Nanobody variants designed against a Campylobacterota plasmid stabilization protein

Target, plasmid stabilization protein: MKIIHKPTFSQQLKQIIEYIAQDKPSASMNFKNKLKENINLIPNNPYQYEQSQYFDNKNIRNMTFKKYTIVYRVRPIKQEIEILRIFKQNKPPQQ

Starting nanobody (the binder), numbered sequentially rather than by an antibody scheme: EVQLVESGGRLVRTGGSLRLSCAASGLTSSDSITSWFRQAPGKEREVVADIESLHGGKWHADFVKGRFTISRDNAKNTVYLQMNSLKPEDTAVYYCARIEFPPGYVSRHWGQGTQVTVSS

Computed backbone of the complex, before any changes:
Amino acid sequence: MKIIHKPTFSQQLKQIIEYIAQDKPSASMNFKNKLKENINLIPNNPYQYEQSQYFDNKNIRNMTFKKYTIVYRVRPIKQEIEILRIFKQNKPPQQ
Amino acid sequence: EVQLVESGGRLVRTGGSLRLSCAASGLTSSDSITSWFRQAPGKEREVVADIESLHGGKWHADFVKGRFTISRDNAKNTVYLQMNSLKPEDTAVYYCARIEFPPGYVSRHWGQGTQVTVSS
């Protein structure tokens, strides 16, 4: 499966990396590398992480990494995984 | 408060076409994903399609097979669902839902639904 970084994800990741680097530059590089490793493993078992409650869509999953939520979509027909968002708040909205 | 109003649902014949609208007001974020869902009596709600506001990326469920097309008009804060080649199985209440991605909390908002009925 091919991994596609959607533009919003790339922008959010850049902001997170810059934030971490202001505190500890070596930690930002470690965060980036470890996140990339975890994202690259998603194709091995695309549905292993929980379904995103934000979407009510079985193909949209939430991966948790170092208190960040990574939202991704599985596109089985196209054999693609789209990385949609990364953000720190992972609580579901109140009804 | 974000509010969503669906419109355009009505009775149509098999093979007909219909366009649904989801008009949004009270928006708090420019980064959103809007989805169409449908629910027939006695069935679970199912997602039909979604679209991002920022980049216009689209997704459609396999069961619509190019019969339905989601689109948006950001100037009107409106998302559309064009439904062609309608079948009796498409009979349902259609809902839109909007997910906003602010810094901080993700929020989700629902419309009240619009009835689509496809007659044989």

All structures and effects on binding described here were predicted by computer, and none was measured in a laboratory.

(1) The first variant swapped binder histidine 55 to methionine, tryptophan 59 to glutamine and arginine 108 to tryptophan. The original residues rested against target Pro7, Arg73 and Tyr54, respectively, and Arg108 also hydrogen-bonded to the Tyr54 backbone. The variant scored far below the starting design. It could not be placed reliably on the target, and no single swap could be blamed.

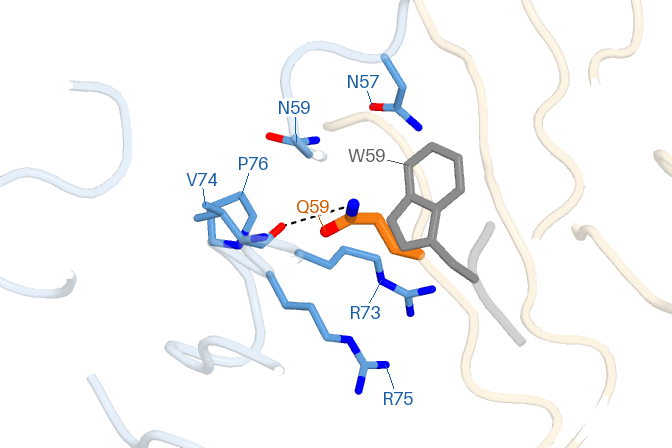
Binder tryptophan 59 (gray) to glutamine (orange), with target residues including Asn57, Arg73 and Arg75 in blue. Dashes in these pictures mark polar contacts in a single prediction; only those that persist from model to model count as bonds in the text.

(2) Binder histidine 55 to threonine was paired with lysine 58 to alanine. The histidine lay against target Pro7, while the lysine had no consistent partner. The pair was predicted to weaken binding greatly, and left no dependable model of the complex to show why.

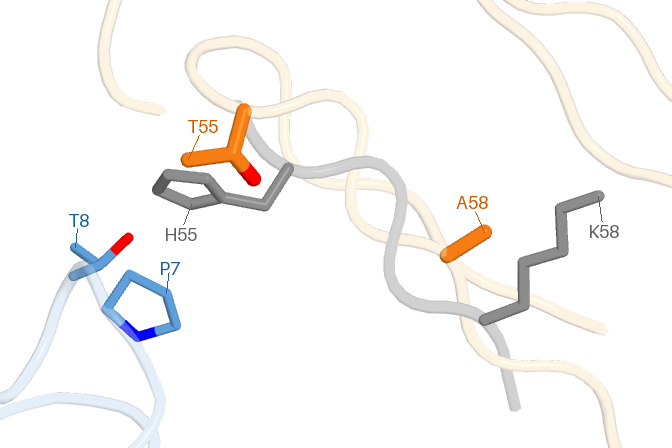
Histidine 55 to threonine and lysine 58 to alanine, with target Pro7 and Thr8.

(3) This variant combined binder isoleucine 33 to proline with tyrosine 105 to phenylalanine. The isoleucine touched target Phe55 and Arg85; the tyrosine made no regular contact. It underperformed severely in silico, and its placement was uncertain. Proline may have distorted the CDR1 backbone, although it was not tested alone.

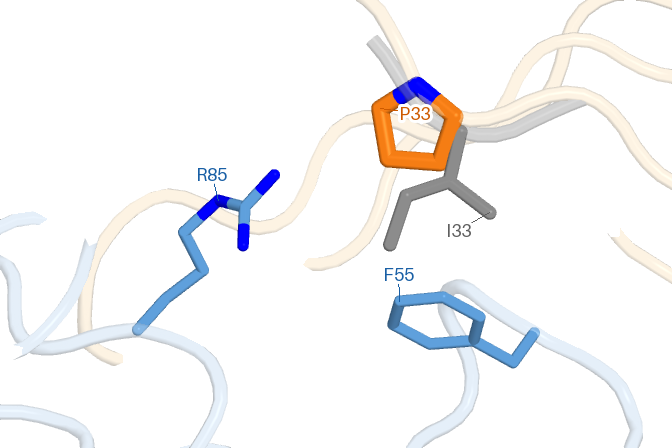
Isoleucine 33 to proline, overlaid on the earlier design's pose, with target Phe55 and Arg85.

(4) The binder's CDR2 received leucine 54 to glutamate, histidine 55 to threonine and lysine 58 to threonine. The leucine grazed target Thr8, the histidine met Pro7, and the lysine lacked a stable partner. The result fell far below the running best. No trustworthy contacts emerged to explain the loss, though variant 2 had shared the threonine at position 55.

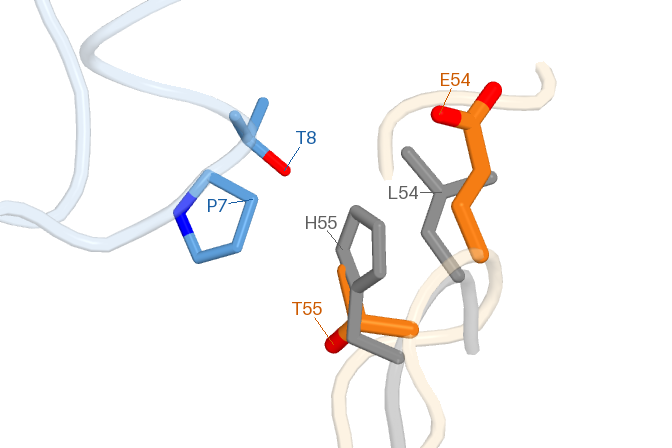
Histidine 55 to threonine and leucine 54 to glutamate, with target Pro7 and Thr8.

(5) Binder glycine 57 to aspartate added a side chain at a CDR2 position with no lasting target contact. The swap was predicted to weaken binding. Asp57 formed a salt bridge with target Lys6, but binder Arg108 lost its packing against target Tyr54. The new charge pair was apparently not enough in this background.

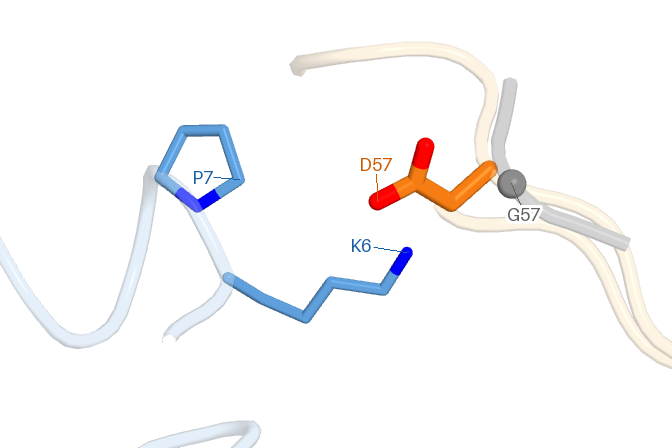
Glycine 57 to aspartate, with target Lys6 and Pro7.

(6) Binder phenylalanine 101 to tyrosine altered a CDR3 ring lying against target Phe55, Arg85 and Phe87. The variant scored far below the running best and had no credible bound arrangement. Since only a hydroxyl was added, the site probably lacked room or a hydrogen-bonding partner for it.

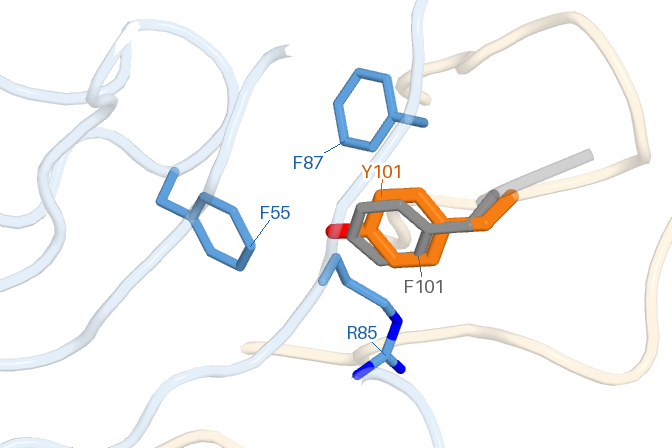
Phenylalanine 101 to tyrosine, overlaid on the earlier design's pose, with target Phe55, Arg85 and Phe87.

(7) Binder isoleucine 99 to phenylalanine changed the CDR3 residue nestled against target Tyr54 and Phe55. Predicted binding weakened sharply. The binder's position became uncertain, plausibly because a rigid ring was too bulky beside these target aromatics.

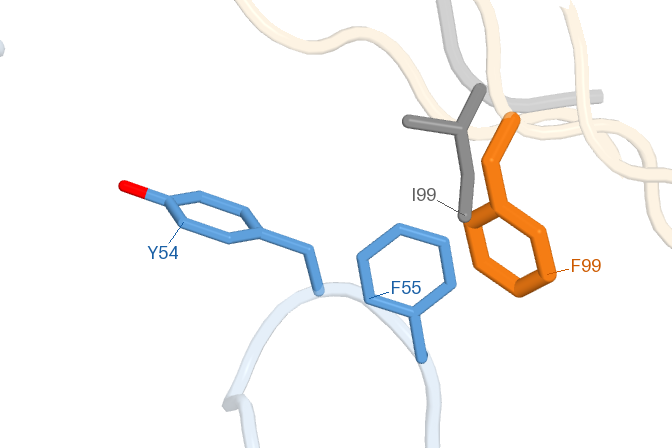
Isoleucine 99 to phenylalanine, with target Tyr54 and Phe55.

(8) Binder tyrosine 105 to tryptophan enlarged a CDR3 residue that had no persistent target contact. The variant scored about level with the running best and was not kept. Trp105 leaned on target Lys91, a contact that seemingly added little.

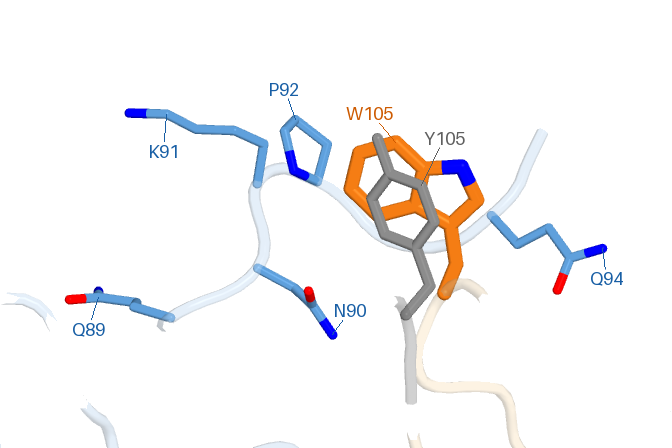
Tyrosine 105 to tryptophan, with target Asn90, Lys91 and Pro92.

(9) Binder glycine 57 to aspartate returned alongside lysine 58 to alanine; neither original residue engaged the target consistently. The pair outperformed the starting design in silico and became the running best. Asp57 lay against target Lys6 and formed a salt bridge with it, while Ala58 found no regular partner. Comparison with variant 5 showed that replacing binder Lys58 helped when Asp57 was present, perhaps by removing a positive charge that offset the aspartate near a basic target surface.

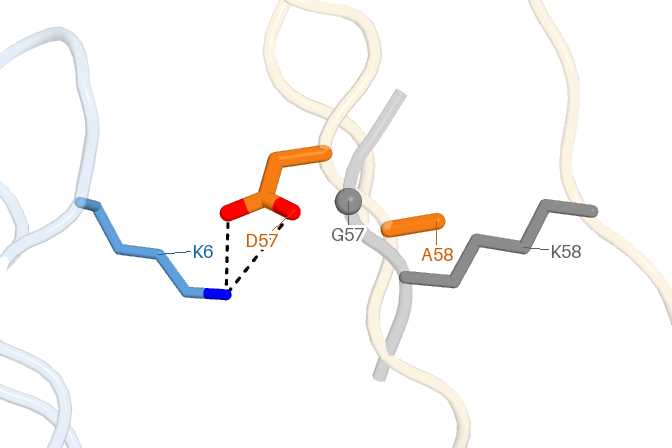
Glycine 57 to aspartate and lysine 58 to alanine, with target Lys6.

(10) Binder aspartate 31 to glutamate, leucine 54 to histidine and isoleucine 99 to tyrosine came together. The aspartate formed a salt bridge with target Arg85, the leucine brushed Thr8, and the isoleucine touched Tyr54 and Phe55. The variant scored far below the running best, with no reliable binding geometry. Crowding by a ring at position 99 would fit variant 7, but the other swaps may have contributed.

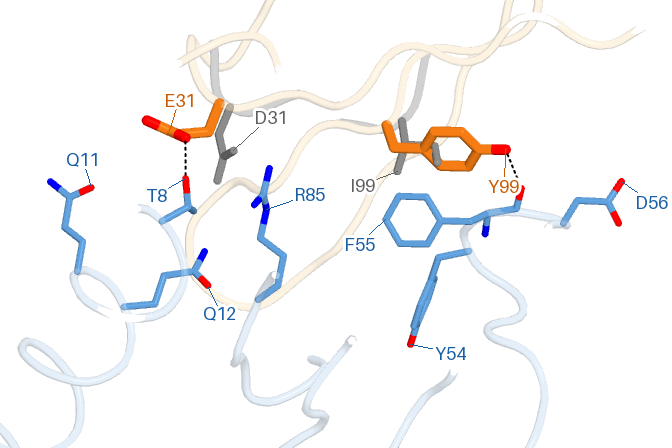
Isoleucine 99 to tyrosine and aspartate 31 to glutamate, with target Tyr54, Phe55 and Arg85.

(11) The binder's CDR3 received tyrosine 105 to asparagine and arginine 108 to leucine. Of the two, only the arginine held a steady contact, a hydrogen bond to the backbone of target Tyr54. The swaps were predicted to weaken binding greatly, and the complex was poorly defined. Leucine's side chain cannot donate that bond, which may account for part of the loss.

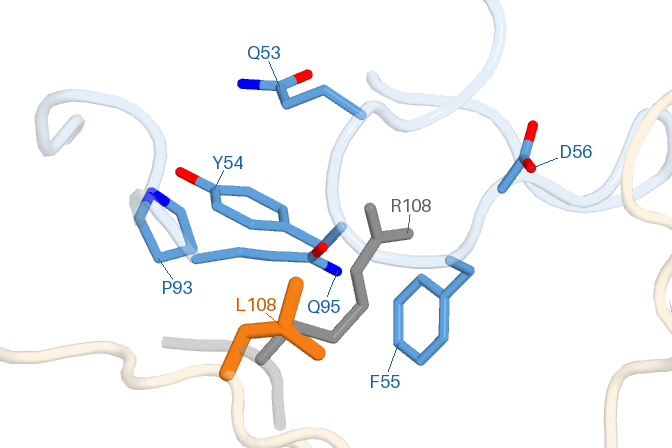
Arginine 108 to leucine, with target Gln53, Tyr54 and Asp56.

(12) Binder leucine 54 to methionine accompanied valine 106 to leucine. Leu54 skimmed target Thr8, and Val106 sat against target Tyr54 and Phe87. The variant underperformed in silico. Met54 had no regular partner, while Leu106 retained both aromatic neighbours. Binder Asp31 gained a hydrogen bond to target Gln12, and binder Phe101 and Pro102 gained packing against target Phe55 and Phe87, respectively. These contacts did not explain the decline.

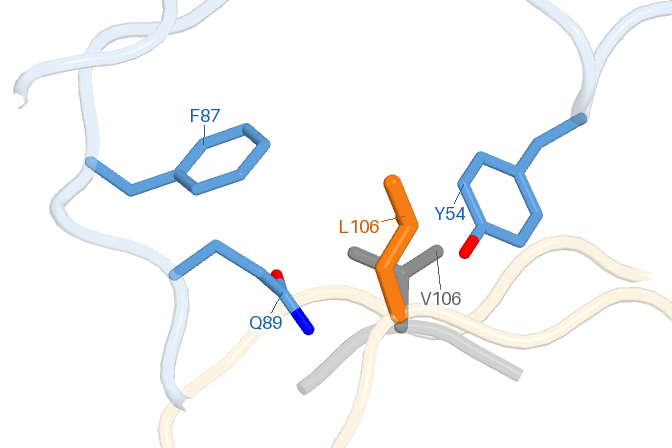
Valine 106 to leucine, with target Tyr54, Phe87 and Gln89.

(13) This variant swapped binder histidine 55 to valine, tryptophan 59 to asparagine and glycine 104 to asparagine. The histidine touched target Pro7 and Thr8, hydrogen-bonding to the latter; the tryptophan lay against Arg73; and the glycine made a backbone hydrogen bond with Asn90. It scored far below the running best and could not be positioned with confidence. As in variant 1, losing the tryptophan's broad ring was one possible cause.

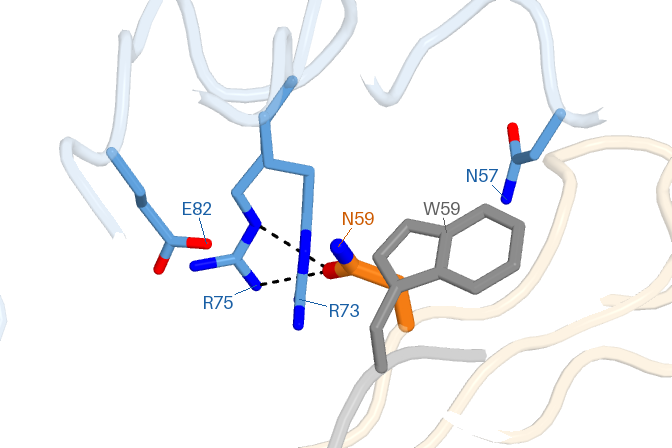
Tryptophan 59 to asparagine, with target Asn57, Arg73 and Arg75.

(14) Binder histidine 55 to aspartate replaced the ring that contacted target Pro7 and hydrogen-bonded to Thr8. The swap was predicted to strengthen binding and was carried forward. Asp55 formed a salt bridge with target Lys6. Binder Asp57 gained one with target Arg75 while nearing the like-charged Glu82, and binder Asp62 lost contact with target Ile77. A negative charge probably suited this basic patch, something the methionine, threonine and valine tried earlier could not supply.

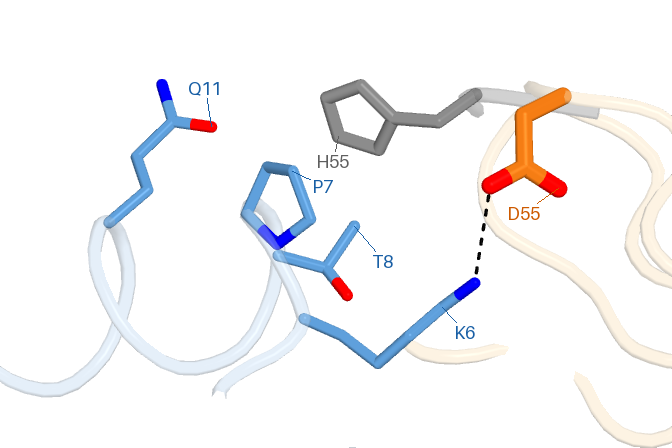
Histidine 55 to aspartate, with target Lys6, Pro7 and Thr8.

(15) Binder alanine 58 to glutamine, isoleucine 99 to valine and arginine 108 to lysine were combined. The alanine grazed target Arg75, and the isoleucine met Tyr54 and Phe55. The arginine lay against target Tyr54, hydrogen-bonded to the Gln53 and Tyr54 backbones and formed a salt bridge with Asp56. The variant scored above the running best and replaced it. Gln58 made a backbone hydrogen bond with target Arg75, while Val99 and Lys108 preserved their predecessors' contacts except the bond to Gln53. Binder Glu52 gained a salt bridge with target Lys6, and binder Tyr105 reached target Pro92. Slimmer CDR3 side chains may have eased the fit, but no swap was isolated.

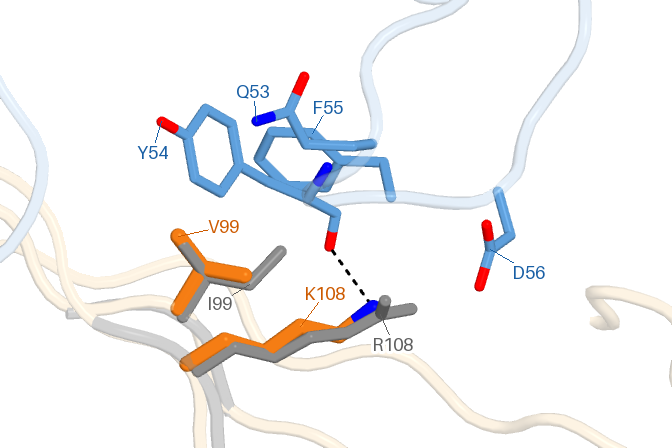
Arginine 108 to lysine and isoleucine 99 to valine, with target Gln53, Tyr54, Phe55 and Asp56.

(16) Binder aspartate 31 to asparagine joined glutamine 58 to alanine and glycine 104 to histidine. The aspartate paired with target Arg85, the glutamine had its backbone bond with Arg75, and the glycine lightly contacted Phe87, Lys88 and Gln89. The combination underperformed in silico. Ala58 kept the backbone bond and His104 brushed target Lys88 through Asn90, but Asn31 offered Arg85 only a hydrogen bond. Binder Glu52 and Lys108 lost their salt bridges to target Lys6 and Asp56, and binder Tyr105 left target Pro92. Reduced charge pairing was a plausible cause.

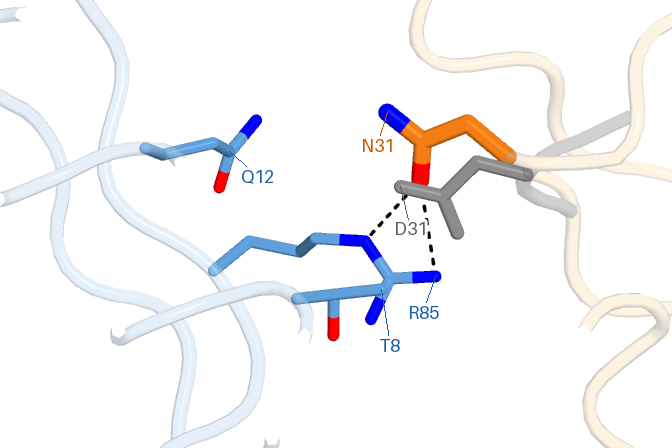
Aspartate 31 to asparagine, with target Thr8, Gln12 and Arg85.

(17) Binder aspartate 50 to serine changed the CDR2 residue that formed a salt bridge with target Arg73. Predicted binding fell steeply. Ser50 had no stable partner, binder Asp57 and Gln58 lost their bonds to target Arg75, and binder Tyr105 parted from target Pro92. New packing of binder Phe37 and Trp59 against target Phe55 and Ile60, respectively, did not compensate. The salt bridge probably helped hold the rest of CDR2 in place.

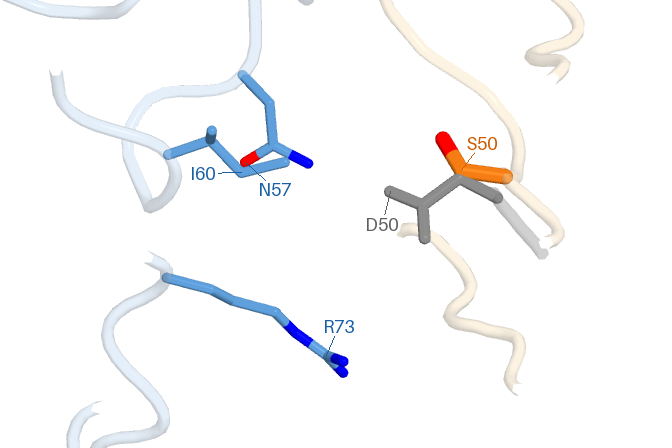
Aspartate 50 to serine, with target Asn57, Ile60 and Arg73.

Variant 15 was the best overall and scored far above the starting design, with a confidently predicted interface. It carried histidine 55 to aspartate, glycine 57 to aspartate, lysine 58 to glutamine, isoleucine 99 to valine and arginine 108 to lysine.

Final nanobody: EVQLVESGGRLVRTGGSLRLSCAASGLTSSDSITSWFRQAPGKEREVVADIESLDGDQWHADFVKGRFTISRDNAKNTVYLQMNSLKPEDTAVYYCARVEFPPGYVSKHWGQGTQVTVSS

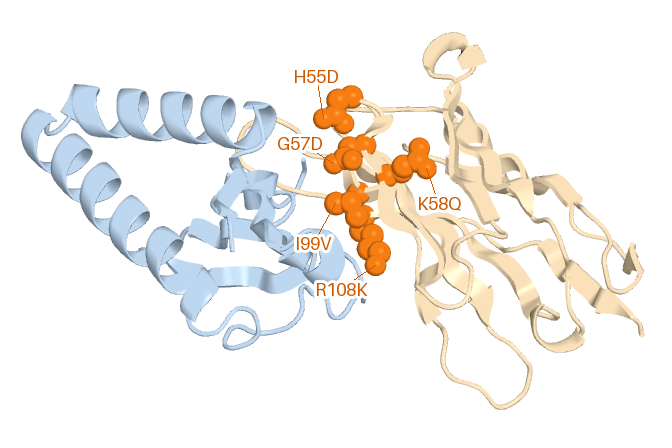
The final complex, with the target pale blue, the binder pale orange and side chains that differ from the start as orange spheres.

The predictions favored acidic binder residues facing the target's basic side chains: Asp31 and Glu52 for target Arg85, Asp50 for target Arg73, and Glu52, Asp55 and Asp57 for target Lys6, with Asp57 also reaching target Arg75. Asp57 was favored beside a neutral residue at position 58, but not beside lysine. At binder position 108, they favored a positive hydrogen-bond donor for target Asp56 and the Tyr54 backbone.

Against target Tyr54, Phe55 and Phe87, they favored closely sized nonpolar residues, namely binder Ile33, Val99, Phe101 and Val106, while binder Trp59 covered target Arg73. The clearest changes to avoid, each tested alone, were an aromatic ring at binder position 99, an added hydroxyl at 101 and loss of the acid at 50. Proline at 33, smaller polar residues at 59 and uncharged residues at 108 were also disfavored, though they were tried only alongside other swaps.